# Side-chain substitutions in a nanobody against a bacterial monooxygenase

The target was the antibiotic biosynthesis monooxygenase of Novosphingobium sp.

Target sequence: MAEKENWGLLGRMVAKPGKRDELIAALQESSRDVPGKLVYLIQLEQDDPDAFWINEVWADKASYDACLTMPQVGRGMEAIQSLVAGMEHRTETVPLGDFD

Starting nanobody, numbered sequentially along the chain: QVKLEESGGGLVQAGGSLRLSCAASGSTDNILKIGWFRQAPGKEREFVADIFVFFGYPYYADSVKGRFTIYRDNYKNTVYLQMNSLKPEDTAVYYCNALDFRDDTEYWGQGTQVTVSS

Co-folded model of the target and the binder:
Amino acid sequence: MAEKENWGLLGRMVAKPGKRDELIAALQESSRDVPGKLVYLIQLEQDDPDAFWINEVWADKASYDACLTMPQVGRGMEAIQSLVAGMEHRTETVPLGDFD
Amino acid sequence: QVKLEESGGGLVQAGGSLRLSCAASGSTDNILKIGWFRQAPGKEREFVADIFVFFGYPYYADSVKGRFTIYRDNYKNTVYLQMNSLKPEDTAVYYCNALDFRDDTEYWGQGTQVTVSS
Repeated sequence: MAEKENWGLLGRMVAKPGKRDELIAALQESSRDVPGKLVYLIQLEQDDPDAFWINEVWADKASYDACLTMPQVGRGMEAIQSLVAGMEHRTETVPLGDFD
Repeated sequence: QVKLEESGGGLVQAGGSLRLSCAASGSTDNILKIGWFRQAPGKEREFVADIFVFFGYPYYADSVKGRFTIYRDNYKNTVYLQMNSLKPEDTAVYYCNALDFRDDTEYWGQGTQVTVSS
């Protein structure tokens, strides 16, 4: 009965021209092996070579908040500052389904 | 253009607490970070804390780690700085600052005075 506490974050990111691969790599590295991360899905837009969507699922909001204290996450956030040209449609979600 | 409006400053005794607010309005779609700098008389403006708006990731100057907490409002472009265990050295004008990620433009608020008496 307590398993319905999963927390999600969805949004659209736009990289500076030519920087999409680098931005994605920084995001993936910062989230590698982070406790409580269940899904980290990146979906590239077909019509905009600089845009992609991030869809994250976490064990709970507390797990997400805890990751924000990890040095590797901080380094990732610093690395992406010069690569980002847009961050849109930020939506916190309640994910449904079975997550490993 | 982005407008930043600070509030919450005041006079407090050492060991006390204050919460600063920064409300961002206008063309806020391109704001990467919102945070705080402070300037004491005769000193250079120094970084205090900021938050990466999309992810909610906070950064702190070493001098305030463990005492100050920065966080955002989920429904408004408002960022708060909770200042606990205040010291006389924290006395300064605190300025809200926002960084636009498209052209690296910085926006500044008017400042709010924080005075910590011993």

All structures and binding outcomes described here were predicted by computer, and none was measured.

1. The first variant carried Y57→E in the binder's CDR2. Y57 had rested against target residues L68, V73, G74 and M77 and made a hydrogen bond to the backbone of G74. With this substitution, the binder formed a far weaker predicted interaction than the starting design, which remained the current lead. The complex could not be modelled reliably, so no new contacts could be assigned. A short, charged glutamate was probably a poor replacement for a ring covering a largely nonpolar patch.

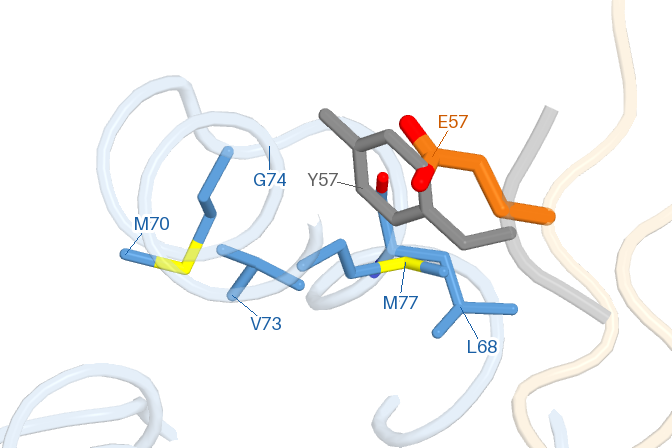
Binder substitution Y57→E near target L68, V73, G74 and M77, with the old side chain in gray, the new one in orange and target residues in blue. Dashes in these pictures mark polar contacts in a single prediction; a bond that most other predictions lack is treated as absent in the text.

2. L32→F in CDR1 was combined with F54→W in CDR2. L32 had touched target Q81 and M87, while F54 had lain against target L9, G11, M87 and R90, with a backbone hydrogen bond to R90. The pair probably improved binding, according to the prediction, and this variant became the current lead. F32 kept only the contact with Q81. W54 retained G11, M87 and the bond to R90, exchanged L9 for L10 and reached M13, while binder F55 gained target M87. The larger indole may have covered the target's strands more fully, although neither substitution was tested alone.

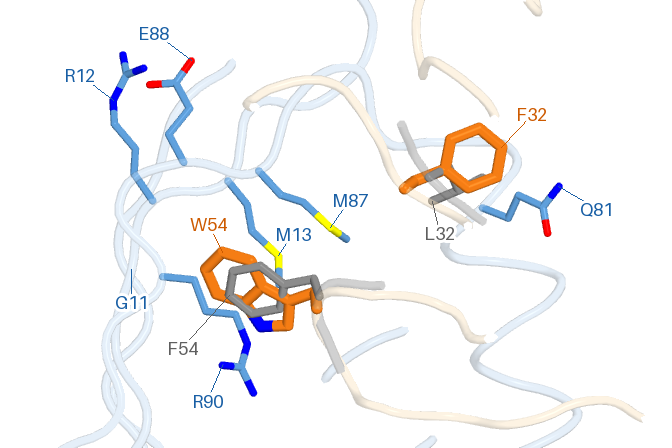
Binder substitutions F54→W and L32→F, with target G11, M13, Q81, M87 and R90.

3. The reversion F32→L was joined by Y57→W and Y59→E in CDR2. F32 had touched target Q81, Y57 had covered L68, V73, G74 and M77, and Y59 had grazed M77 and E78. For the modelled complex this was an affinity-reducing change, and it was set aside. L32 regained target M87, and W57 kept the tyrosine's partners while hydrogen bonding to the L68 backbone. However, E59 lay near target E78, binder F52 lost Q81 and M87, and binder F55 lost M87. Repulsion between the glutamates was one plausible cost, inseparable here from the altered packing.

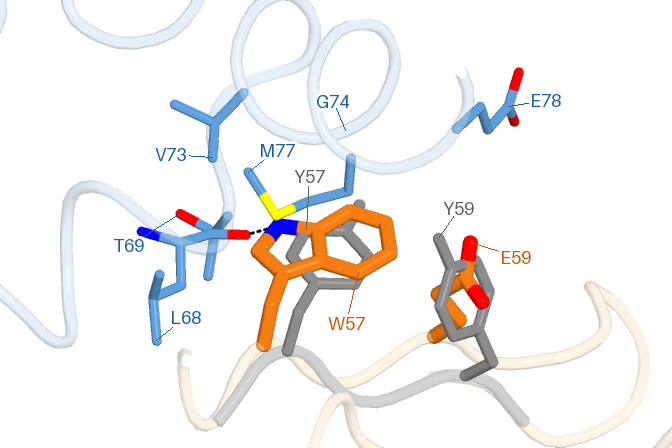
Binder substitutions Y57→W and Y59→E, with target L68, V73, G74, M77 and E78.

4. This variant combined D29→N in CDR1 with L99→K and E106→Q in CDR3. D29 had only brushed target M87, and the other two residues had made no lasting contact. The predicted effect was about neutral for binding, and the current lead was retained. N29 remained at the fringe of M87, while K99 and Q106 found no steady partner. The shift toward positive charge presumably mattered little because these side chains were so loosely engaged.

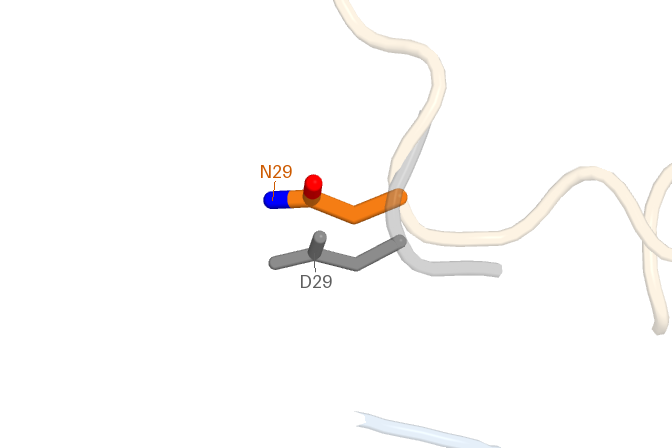
Binder substitution D29→N, with no target residue near enough to be drawn.

5. F101→M replaced a CDR3 ring that had lain along target V84, A85, G86 and M87. The effect on computed binding was roughly neutral, and the substitution was not carried forward. M101 covered the same stretch and added a backbone hydrogen bond to target K16. Elsewhere, binder F32 gained target I80, V84 and M87, while binder F52 lost Q81 and M87. A flexible nonpolar chain could apparently do much of the work of the ring.

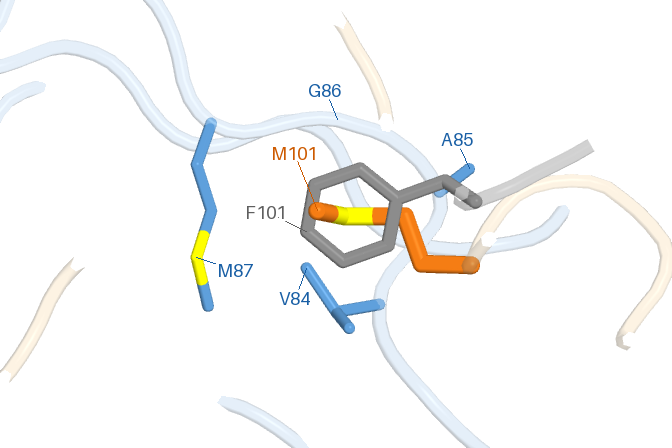
Binder substitution F101→M beside target V84, A85, G86 and M87.

6. F101→M was next paired with D29→R. In the current lead, F101 covered target V84 through M87, and D29 made only glancing contact with M87. This form of the binder was predicted to grip the target less tightly and was dropped. M101 kept the ring's partners and R29 stayed peripheral. Binder K33 lost a hydrogen bond to target Q81, and contact with M87 passed from binder F55 to F32. Since methionine alone had been tolerated, the arginine was the likely liability, by itself or in combination, though its own contacts did not show why.

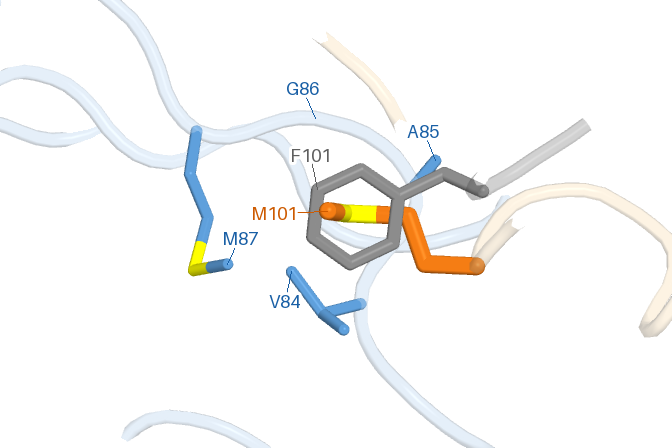
The F101→M substitution of the paired variant, with target V84, A85, G86 and M87.

7. D29→F placed an aromatic ring where the binder's aspartate had skimmed target M87. Carrying it, the binder formed a predicted interaction that roughly matched that of the current lead, which stayed in place. F29 made only faint contact with target M87 and E88. The ring apparently buried too little surface in this setting to make a difference.

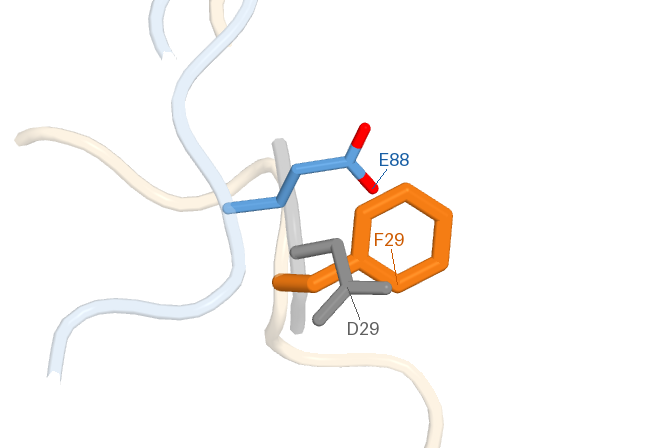
Binder substitution D29→F near target E88.

8. G56→H added a side chain to CDR2, where the glycine had scarcely reached target L68. The substitution probably impaired binding, as modelled, and was not kept. H56 settled against target R90, and the binder shifted on the target. Binder F32 gained I80 and M87, F52 traded Q81 and M87 for E78, and F55 lost L27. Accommodating a ring in place of a flexible glycine may have cost more, in this background, than the new contact returned.

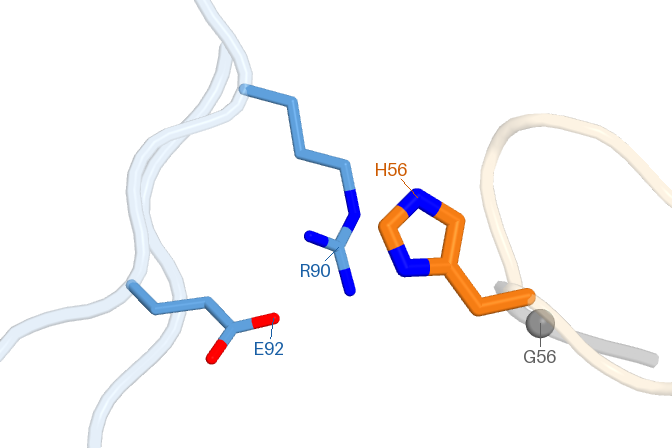
Binder substitution G56→H, with target R90 and E92.

9. D29→F and G56→H were then introduced together with L99→F. D29 and G56 had lain at the margins of target M87 and L68, respectively, and L99 had no regular partner. The combination was predicted to enhance affinity and became the current lead. F29 now nestled against target V14, G86, M87 and E88, and its backbone hydrogen bonded to that of M87. H56 met R90, and F99 grazed Q81. Binder N30 gained a bond to the target's A85 backbone, F55 reached L68 and F101 reached Q81, although K33 lost its bond to Q81 and F52 lost Q81 and M87. Neither D29→F nor G56→H had helped alone, which suggested that the substitutions cooperated to seat CDR1 along the target strand. The share due to F99 was not isolated.

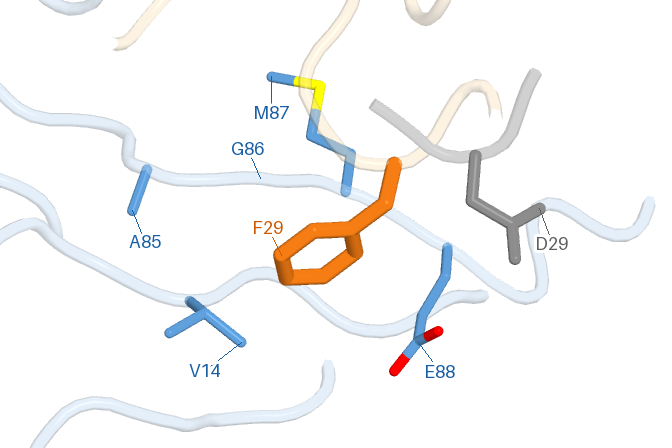
Binder substitution D29→F, with target V14, A85, G86, M87 and E88.

10. Three binder rings were enlarged by F29→W, F32→Y and F101→Y. F29 had occupied the site formed by target V14, G86, M87 and E88, F32 had touched Q81, and F101 had spanned Q81 and V84 through M87. The computed effect was strongly unfavorable for binding, and the current lead stood. The binder changed position, leaving W29 on target E88 and H89, Y32 on M87, and Y101 on V14 and G86. The CDR1 hydrogen bonds to the M87 and A85 backbones were gone. The added bulk and hydroxyl groups probably did not fit this closely packed region, but no single substitution could be blamed.

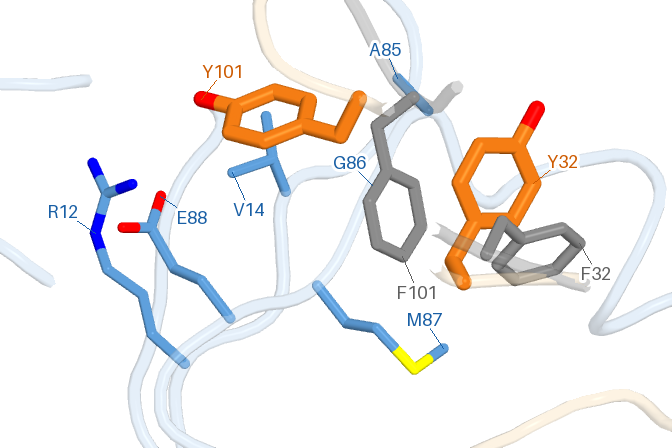
Binder substitutions F101→Y and F32→Y near target V14, G86 and M87, with the earlier binder superimposed on the new pose.

11. F32→I exchanged the CDR1 ring resting on target Q81 for a branched aliphatic group. The effect on predicted binding was negative, so phenylalanine was retained. I32 instead contacted target V84, G86 and M87. Binder K33 bonded to Q81 and F52 gained I80 and Q81, but F101 lost V84 and A85, and F55 lost L68. Isoleucine may have intruded on the surface used by F101, so that its new contacts came at a neighbor's expense.

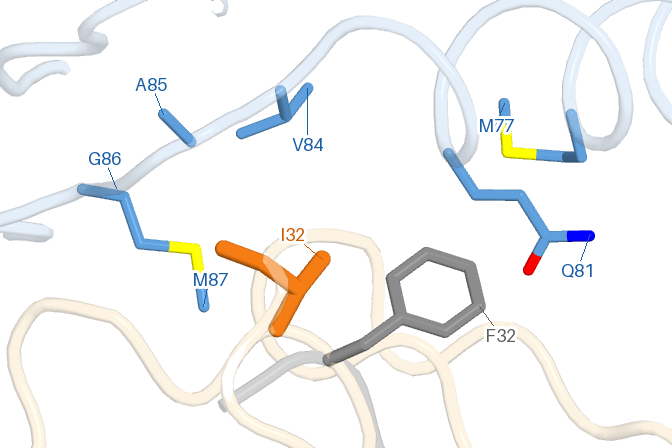
Binder substitution F32→I, with target Q81, V84, G86 and M87.

12. N30→T was combined with Y57→W. Binder N30 had hydrogen bonded to the backbone of target A85, and Y57 had rested on target L68, T69 and M77. This form was expected to hold the target less tightly and was discarded. T30 only skimmed A85 and G86, and binder F101 also lost A85. W57 bonded to the L68 backbone and touched L68, G74 and M77. Loss of the asparagine's bond was a plausible cause, but W57 had now appeared in two poorer variants and might also have contributed.

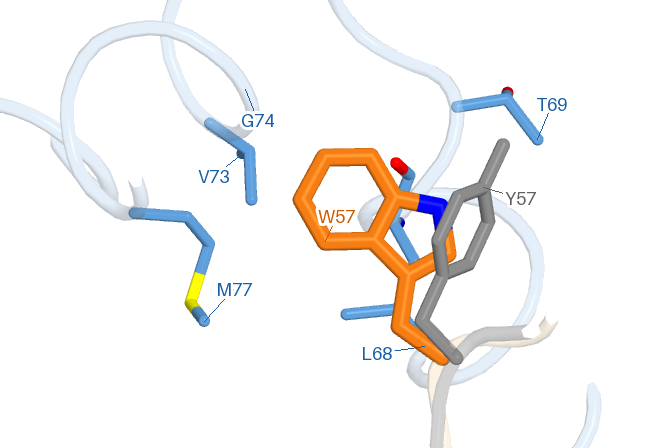
Binder substitution Y57→W, with target L68, T69, G74 and M77.

13. F55→M and H56→T in CDR2 accompanied F101→Y in CDR3. F55 had contacted target L68, M77 and I80, H56 had leaned on R90, and F101 had covered Q81 and V84 through M87. With these substitutions, the binder formed a far weaker predicted interaction than the current lead, and none was kept. No dependable binding geometry emerged. Removing two adjacent rings while making a third more polar may have disturbed both loops, though there were no contacts to confirm this.

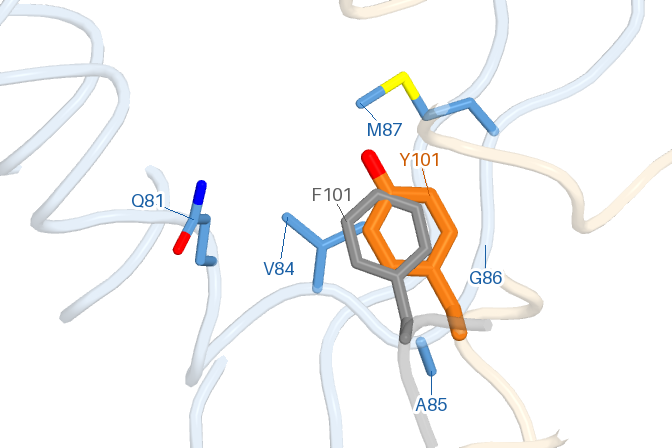
Binder substitution F101→Y, with target Q81, V84, A85, G86 and M87.

14. T105→V replaced a hydroxyl with a methyl group at a CDR3 position that had no persistent contact with the target. By the prediction, it probably improved binding, and the variant became the current lead. V105 likewise had no steady partner, and the one change noted elsewhere was that binder F101 lost target A85. The contacts did not explain the gain, although an indirect effect on loop shape was conceivable.

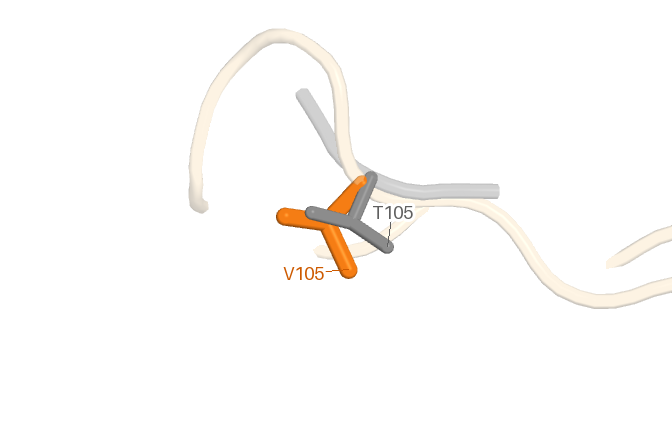
Binder substitution T105→V, with no target residue close enough to appear.

15. This variant carried F29→Y, K33→E and F101→Q. F29 had sat against target V14, G86, M87 and E88, K33 had formed a salt bridge with target E78, and F101 had covered Q81, V84, G86 and M87. The change sharply reduced predicted affinity and was rejected. Y29 lost V14 and the backbone bond to M87, and binder N30 and N74 lost their bonds to the target's A85 and R90 backbones. E33 hydrogen bonded to Q81 in place of the salt bridge, while Q101 touched only A85. Charge reversal and the loss of nonpolar packing were both likely costs.

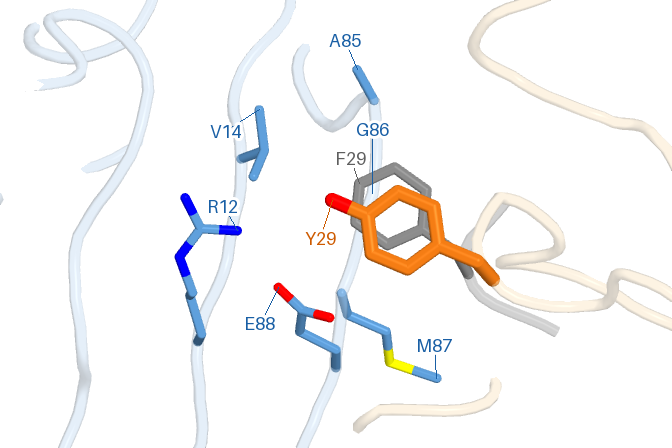
Binder substitution F29→Y, with target V14, G86, M87 and E88.

16. F55→I and H56→S altered neighboring CDR2 residues, of which F55 had engaged target L68, M77 and I80, and H56 had met R90. The modelled effect was highly unfavorable for binding, and the current lead was unchanged. I55 contacted target Y64, V73 and M77, while S56 only brushed Y64, L68 and R90. Binder Y57 moved from T69 and M77 to M70 and V73, and binder N74 lost its bond to the R90 backbone. As in variant 13, smaller residues at this pair of positions may have failed to keep CDR2 seated.

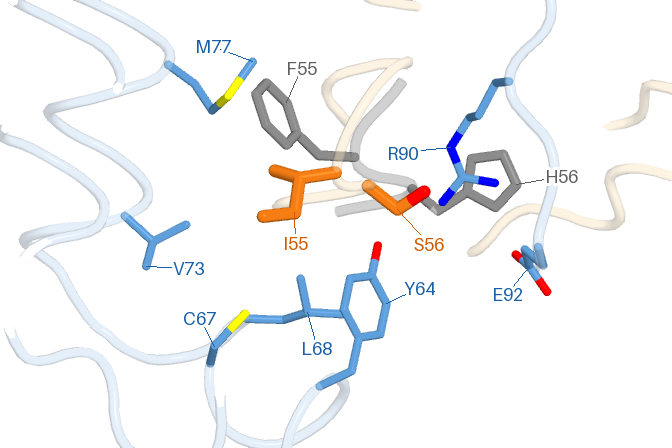
Binder substitutions F55→I and H56→S, with target Y64, L68, V73, M77 and R90.

The best design was variant 14, which carried D29→F, L32→F, F54→W, G56→H, L99→F and T105→V. Its predicted binding was far better than that of the starting nanobody, and its interface was modelled with confidence.

Final sequence: QVKLEESGGGLVQAGGSLRLSCAASGSTFNIFKIGWFRQAPGKEREFVADIFVWFHYPYYADSVKGRFTIYRDNYKNTVYLQMNSLKPEDTAVYYCNAFDFRDDVEYWGQGTQVTVSS

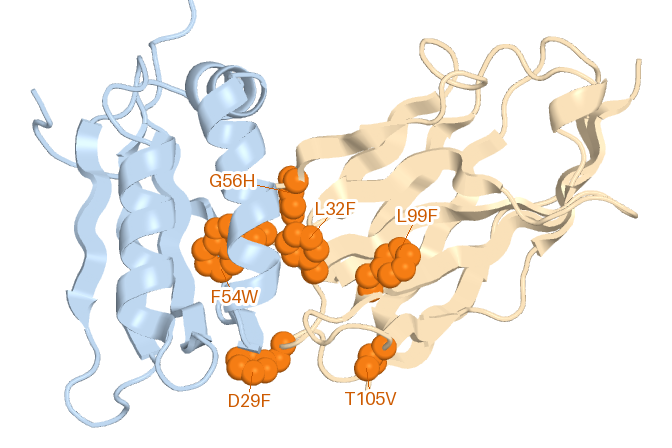
The whole final complex, with the target in pale blue, the binder in pale orange and side chains that differ from the start as orange spheres.

Along the target's strands, the predictions favored nonpolar rings supported by hydrogen bonds to the backbone. Binder F29 covered target V14 and G86 through E88, N30 bonded to A85, and W54 lay over G11, M13, M87 and R90. Binder F101 covered target Q81, V84, G86 and M87, and methionine was a tolerated alternative there in an earlier lead. Binder H56 and framework N74 engaged target R90, although the histidine was favored only when introduced with F29 and F99.

On the target's helices, the favored design placed binder F52, F55 and Y57 around M77, set F32 against Q81 and paired K33 with E78. Valine was preferred to threonine at binder position 105 for reasons that remained unclear. The predictions argued most directly against glutamate at binder position 57 and isoleucine at 32, and less directly against arginine at 29. Combined substitutions also gave reason to avoid acidic residues near target E78, smaller side chains at binder positions 55 and 56 together, and bulkier or more polar replacements for binder F29 and F101.